Biochemist: The target is UPF0102 protein KC503_33610 from Myxococcia: MPADGPSTHERGRRGEQIAVDLLRQSGYRIVERNYRWAGGEIDIIAAEGDTLCFVEVRTRQDDERGDPLETVSAHKQRQIVRAARLYLADHDVGDSYVRFDVVGIVYEPEPRAVLIRGAFDAPSNW

The starting nanobody, numbered sequentially, is: QVQLQESGGGLVQPGGSLRLSCAASGTNLDLGNIGWYRQAPGKERELVASIISDVFLLYAESVEGRFTISRDNVKNTLYLQMNSLKPEDTAMYYCRDFSSGSWGQGTQVTVSS

Predicted complex (target, then binder):
């Protein structure tokens, strides 16, 4: 039963790859994966046209208390925004617009993936 | 080497239903990364629904709950069941095999009162 599926670590890697495939099918170009900094991390950085997207991947499995499409917590949003700010300081992105997207991966009751463009905004003075 | 042929389009009233089919043929077919796209006049082609990594289903937000993607691996056919159709769903519908990058010729869906 629980031992028949892939490990939690392996399912996390699968979720990220599913998100990459979803983004590519949706017309995004993958720029970087697993960007890490002392103050935070970004799962996927991708471009959709003129927009640079910082993408959080959320994997929901058998979560009876939470909606897999639930809003990213304020704490996690701040971590993502911090990491994005550092990325932008270290990279010349020209005149790109910036957006924060979410990809949700749901295993039960049936496997599905969800893309939410503009899932949250950076603070006004970021 | 992959050929895709869509069928099942037509004229339907708002609230109606249609089922699209995409017959796939060719060498090395893999219906595990295949989907439906649409293009309305004057707009870019957009993803409607797809199968990802053989098991995961993706739906555009605008069709969630109304459209259902499915496939028949014996017949090498992809389906799109479209319910509760709206005028905004009017478009040319294409199937795409993501592995080969091949597109079908398209089938027109028109939702008009």
């Amino acid at each position: 039963m629980p031992a028949d599926g892939p490990s939690t670590h392996e399912r996390g890697r699968r979720g990220e790859q599913i998100a990459v495939d979803l983004l590519r099918q949706s017309g995004y170009r993958i720029v970087e994966r697993n960007y890490r900094w002392a103050g935070g991390e970004i799962d996927i950085i991708a471009a959709e046209g003129d927009t640079l997207c910082f993408v959080e991947v959320r994997t929901r499995q058998d979560d009876e208390r939470g909606d897999p499409l639930e809003t990213v917590s304020a704490h996690k949003q701040r971590q993502i925004v911090r990491a994005a700010r550092l990325y932008l300081a270290d990279h010349d992105v020209g005149d790109s617009y910036v957006r924060f997207d979410v990809v949700g991966i749901v295993y039960e009751p049936e496997p599905r993936a969800v893309l939410i463009r503009g899932a949250f905004d950076a603070p006004s003075n970021w | 080497q992959v050929q895709l042929q869509e069928s099942g389009g037509g004229l339907v009233q708002p609230g109606g239903s249609l089922r699209l089919s995409c017959a796939a043929s060719g060498t090395n077919l893999d219906l595990g990364n295949i989907g439906w796209y649409r293009q309305a006049p004057g707009k870019e082609r957009e993803l409607v629904a797809s199968i990802i990594s053989d098991v995961f289903l993706l739906y555009a937000e605008s069709v969630e709950g109304r459209f259902t993607i499915s496939r028949d691996n014996v017949k090498n056919t992809l389906y799109l069941q479209m319910n509760s159709l709206k005028p905004e769903d009017t478009a040319m519908y294409y199937c795409r095999d993501f592995s080969s990058g091949s597109w079908g010729q398209g089938t027109q869906v028109t939702v008009s009162s």

Structural biologist: All structures and binding changes here come from computation, not measurement.

Biochemist: What happens with I51P and L57R in CDR2?

Structural biologist: The mutant ranks far worse than the start, our reference. Binder Ile51 only grazes target Gln25, while Leu57 makes backbone hydrogen bonds to target Pro111 and Ala113. Afterward, no reliable pose emerges; proline may distort the CDR2 strand.

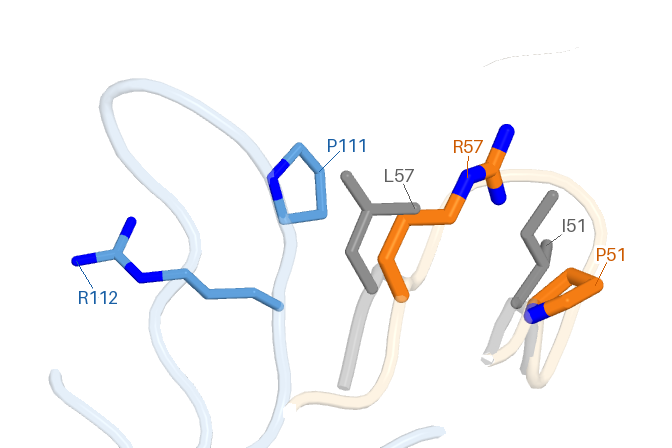
L57R and I51P, with old side chains gray, new ones orange, and target Pro111 and Arg112 blue. Each close-up shows one of several predicted models, with close polar atoms joined by dashes; only those that persist from model to model count as bonds in the text.

Biochemist: And I52T with L58W?

Structural biologist: Predicted affinity falls sharply. Binder Ile52 and Leu58 both rest against target Leu22, with Ile52 also reaching Asp21, but the mutant cannot be placed confidently. Added polarity or bulk may suit this helix poorly.

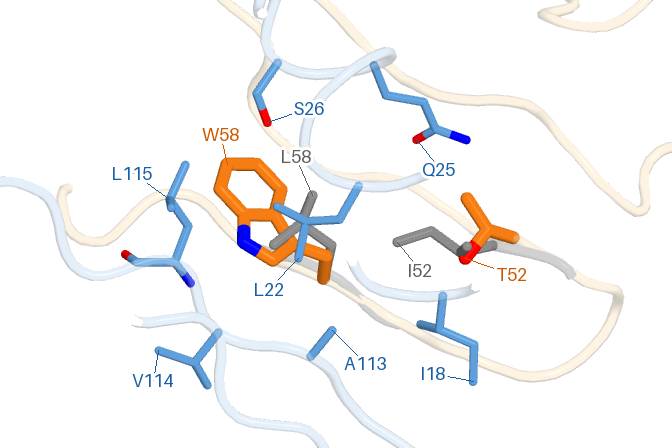
L58W and I52T overlaid on the reference pose, near target Ile18, Leu22 and Val114.

Biochemist: How about S50N, L57W and L58I?

Structural biologist: They rank much lower. In the reference, these CDR2 positions supply a hydrogen bond to target Gln25, the backbone pairing and contact with target Leu22. The mutant's placement is uncertain, and no single mutation can be blamed.

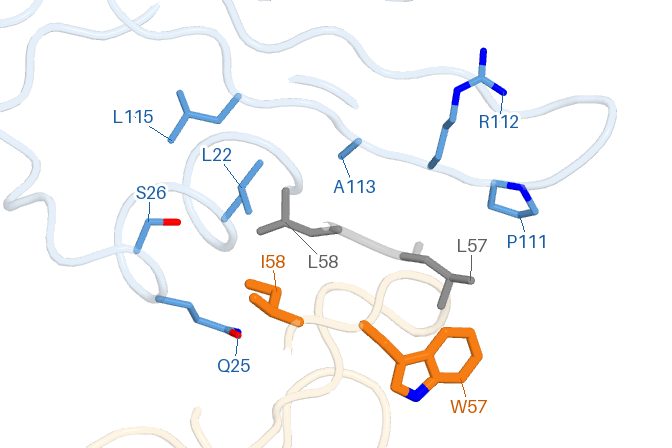
L57W and L58I near target Leu22, Pro111 and Ala113.

Biochemist: What does L57F do alone?

Structural biologist: It is expected to hurt. Binder Leu57 bonds to target Pro111 and Ala113 through backbone atoms that phenylalanine shares, so the contacts don't explain why the pose becomes unreliable.

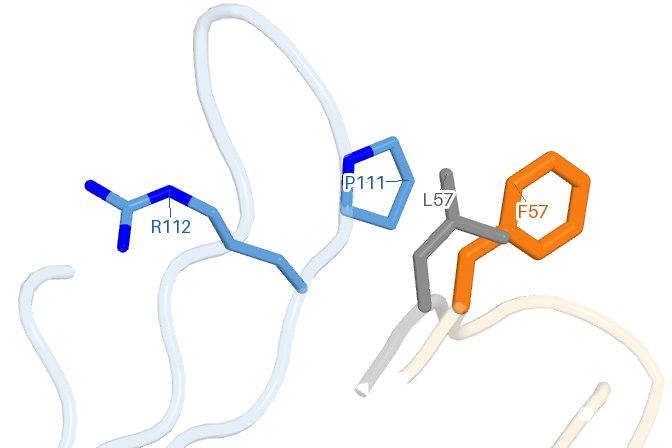
L57F beside target Pro111 and Arg112.

Biochemist: And S50Y with F56D?

Structural biologist: Predicted binding is greatly reduced, with no dependable pose. Binder Ser50 bonds to target Gln25, and Phe56 nestles among target Ile18, Ile105, Tyr107, Pro111 and Arg112. Aspartate is probably costly to bury in that largely nonpolar pocket, and tyrosine may crowd Gln25.

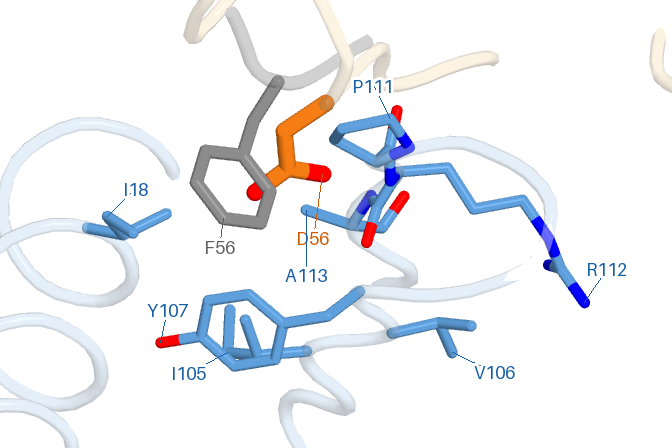
F56D overlaid on the reference pose, among target Ile18, Ile105 and Tyr107.

Biochemist: What about S53K and L57N?

Structural biologist: The pair ranks worse. Binder Ser53's hydrogen bond to target Asp21 gives way to a glancing lysine contact, while Asn57 keeps the backbone pairing. Binder Tyr59 and Glu61 gain contacts with target Arg112, Ala113 and Ile116, but Ile52 leaves target Leu22.

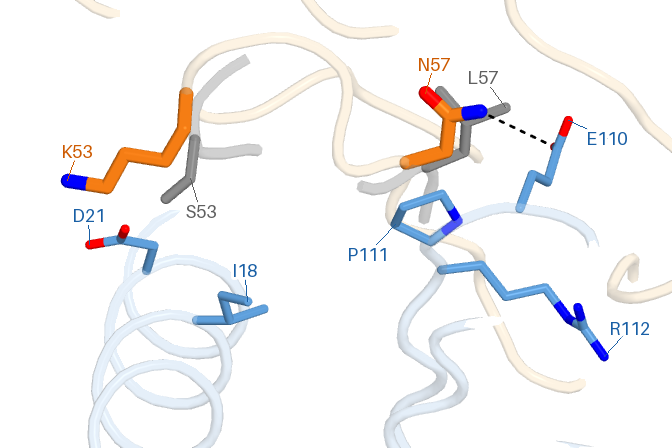
L57N and S53K with target Asp21, Pro111 and Arg112.

Biochemist: Suppose S50Q and F56Y join F98D in CDR3?

Structural biologist: That mutant ranks far lower. It replaces binder Ser50's bond to target Gln25, the pocket's phenylalanine and Phe98's packing against target Arg24 and Gln25. Without a trustworthy pose, the new contacts are unknown.

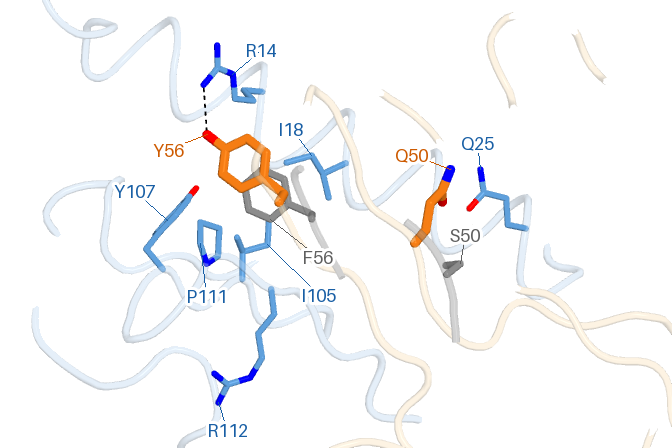
F56Y and S50Q with target Ile18, Gln25 and Tyr107.

Biochemist: And S50I, I52L and L58Y?

Structural biologist: Predicted affinity falls steeply. The original side chains meet the target helix at Asp21, Leu22 and Gln25; their replacements yield no convincing complex. Isoleucine cannot make serine's side-chain hydrogen bond, which may contribute.

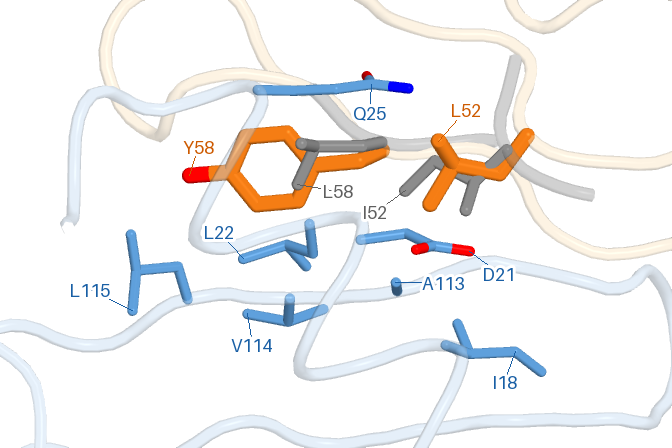
L58Y and I52L overlaid on the reference pose, near target Asp21, Leu22 and Gln25.

Biochemist: What does V55G do in CDR2?

Structural biologist: It ranks better and becomes the reference. Both valine and glycine merely brush target Pro111. Binder Tyr59 gains packing against target Arg112 and a backbone bond to Ala113, Glu61 meets target Ile116, and Ile52 leaves target Leu22. Glycine may relax the loop, but the same shifts accompany the lower-ranked S53K/L57N, so they alone don't explain the gain.

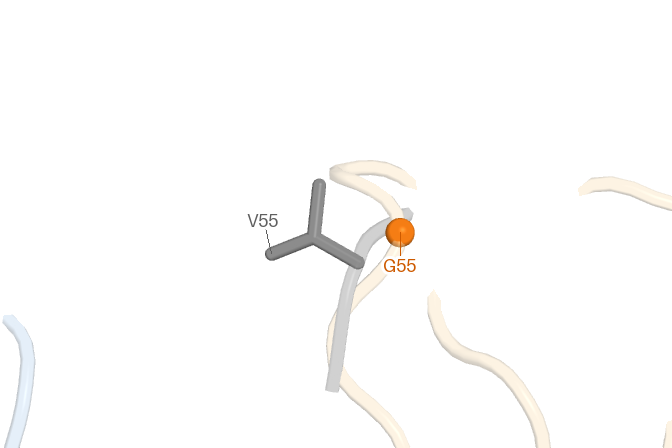
V55G, with no target residue near enough to draw.

Biochemist: How about S53K with L58F?

Structural biologist: Predicted binding is improved, so both carry forward. Binder Ser53 has no stable contact in the Gly55 reference, whereas Lys53 skims target Ile18 and Asp21. Phe58 keeps leucine's contact with target Leu22, which binder Ile52 regains, while the Tyr59 and Glu61 contacts disappear. The ring may cover this nonpolar patch better, though neither mutation is isolated.

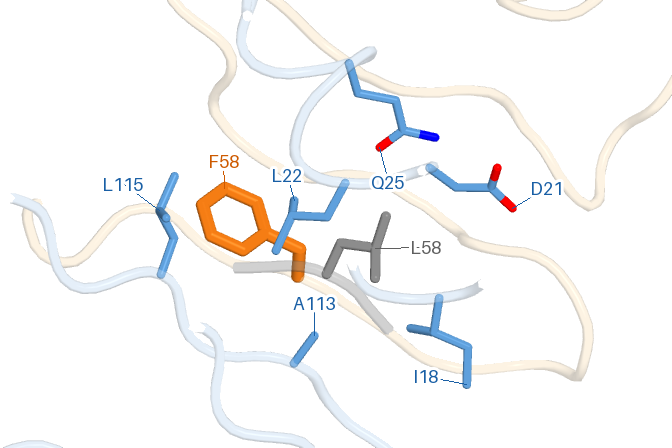
L58F near target Leu22, Ala113 and Leu115.

Biochemist: And F98N?

Structural biologist: It ranks far worse. Binder Phe98 lies against target Arg24 and Gln25, whereas asparagine hardly reaches Gln25. A new salt bridge from binder Glu64 to target Arg112 apparently cannot make up for the lost packing.

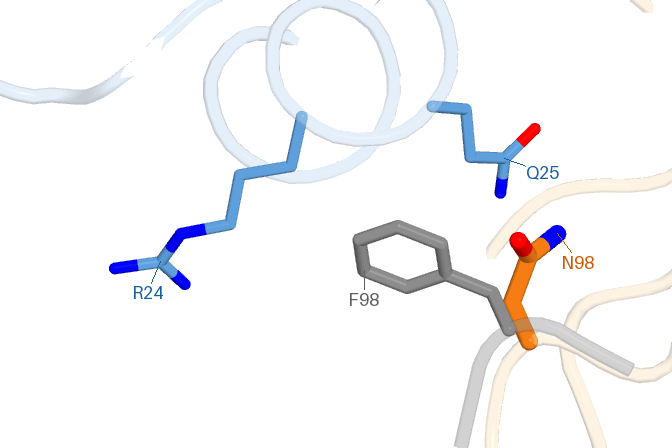
F98N beside target Arg24 and Gln25.

Biochemist: What about S50T?

Structural biologist: It is expected to hurt badly. Binder Ser50 bonds to target Gln25, but threonine finds no lasting partner. The pose shifts, losing binder Asn33's hydrogen bond to Gln25 and Asp54's salt bridge to target Arg14. The extra methyl may not fit.

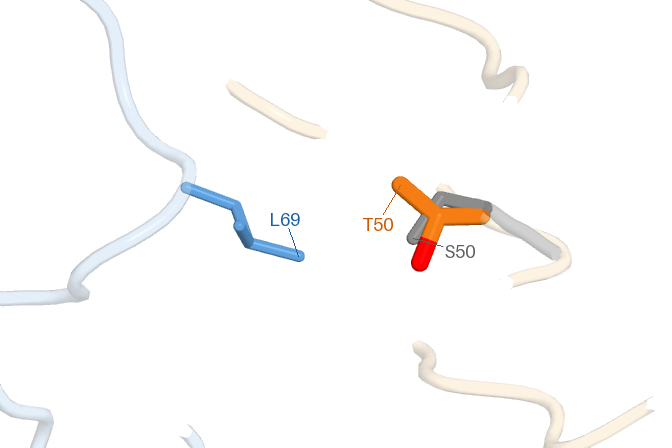
S50T with the reference binder overlaid on the new pose, near target Leu69.

Biochemist: How does F56W fare?

Structural biologist: Predicted affinity falls a long way. Tryptophan touches the same target residues as phenylalanine, from Ile18 to Arg112, so the contacts offer no explanation. Perhaps the larger ring strains the pocket.

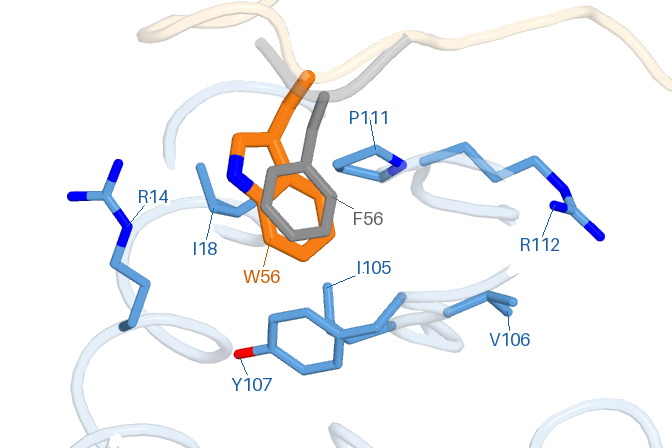
F56W among target Ile18, Ile105, Tyr107 and Pro111.

Biochemist: And I52F?

Structural biologist: The mutant ranks much worse. Binder Ile52 sits against target Ile18 and Leu22, a helical turn apart, while phenylalanine gives no credible pose. The site probably selects for shape as well as hydrophobicity.

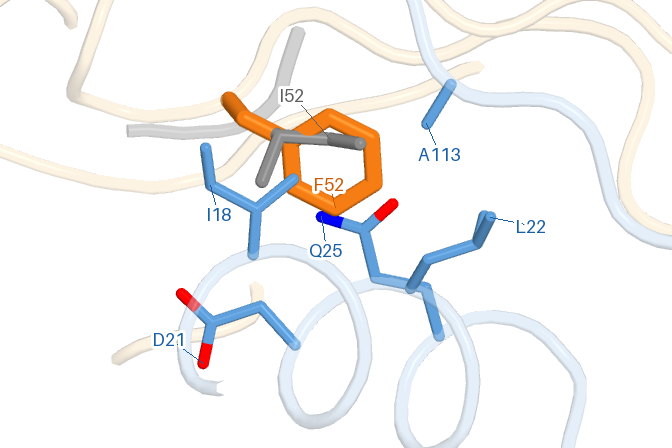
I52F overlaid on the reference pose, near target Ile18, Asp21 and Leu22.

Biochemist: What about F56T with F58L?

Structural biologist: Predicted binding is strongly reduced. The binder loses its rings in the target's Ile18 pocket and against Leu22, and its placement becomes uncertain. Since Leu58 is tolerated earlier, I suspect the small, polar threonine.

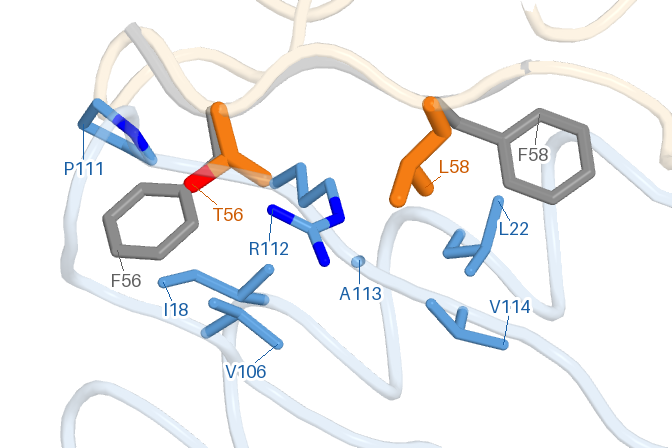
F56T and F58L overlaid on the reference pose, near target Ile18, Leu22 and Pro111.

Biochemist: And G55Y, F56I and F98D together?

Structural biologist: The combination ranks higher and becomes the reference. Binder Tyr55 leans on target Pro111, which glycine only brushed. Ile56 keeps the pocket nonpolar, trading target Ile105 for Ala113. Asp98 gives up phenylalanine's contact with target Arg24 but hydrogen-bonds to Gln25, which Asn98 does not.

Binder Asn33 switches its hydrogen bond from target Gln25 to Asp21, Lys53 forms a salt bridge with that aspartate, and Phe58 reaches target Val114. Binder Asp54 loses its bridge to target Arg14. No one mutation can take the credit.

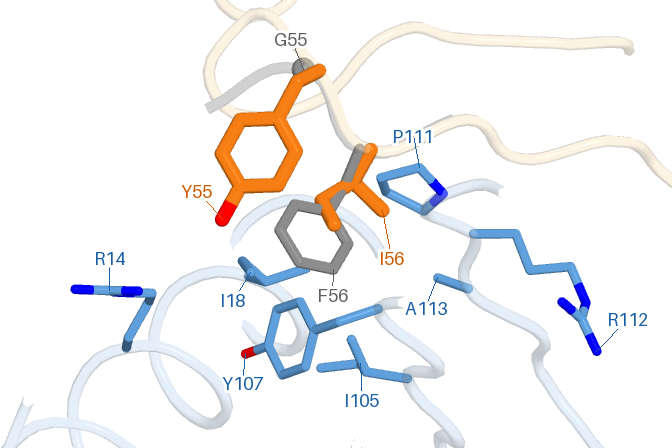
F56I and G55Y with target Ile18, Tyr107, Pro111 and Ala113.

Biochemist: What does S50T do in this background?

Structural biologist: It ranks far lower here too. Threonine touches target Gln25 without serine's hydrogen bond, and binder Asn33 and Asp98 lose their bonds to target Asp21 and Gln25. The methyl plausibly disturbs this polar network.

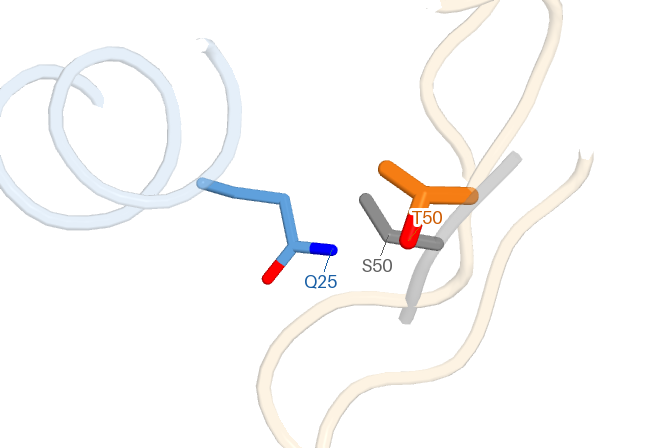
S50T beside target Gln25.

Biochemist: And Y55S?

Structural biologist: Predicted binding is essentially unchanged, so the reference keeps Tyr55. Serine scarcely reaches target Pro111, suggesting that tyrosine's packing there adds little.

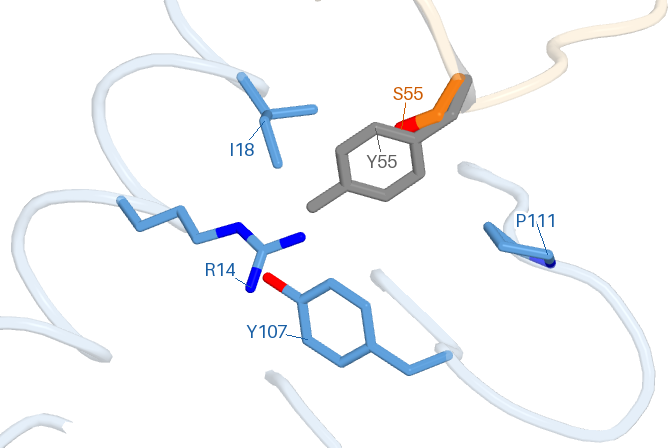
Y55S near target Tyr107 and Pro111.

Biochemist: Which design comes out best overall?

Structural biologist: The one carrying S53K, V55Y, F56I, L58F and F98D, which ranks far better than the start and has a confidently predicted interface: QVQLQESGGGLVQPGGSLRLSCAASGTNLDLGNIGWYRQAPGKERELVASIIKDYILFYAESVEGRFTISRDNVKNTLYLQMNSLKPEDTAMYYCRDDSSGSWGQGTQVTVSS

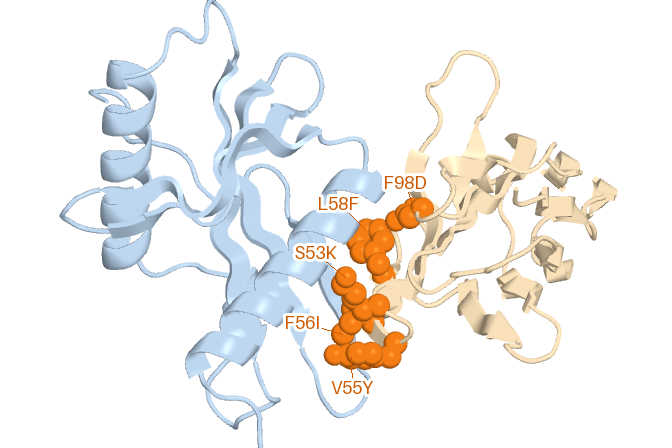
The final complex, with the target pale blue, the binder pale orange and side chains differing from the start as orange spheres.

Biochemist: So what does this target want from a binder?

Structural biologist: The predictions favor a CDR2 that pairs its backbone at position 57 with target Pro111 and Ala113 and lays nonpolar side chains over target Ile18 and Leu22: isoleucine at 52, isoleucine or phenylalanine at 56, and phenylalanine at 58. Beside that patch they favor polar partners, binder Asn33 and Lys53 for target Asp21, and Ser50, Asp98 and framework Tyr37 for target Gln25. Position 55 is permissive.

They disfavor enlarging binder Ser50, even to threonine, along with phenylalanine at 52 or 57, tryptophan at 56 and asparagine at 98. Polar residues at 56 also look risky, though they appear only in combinations.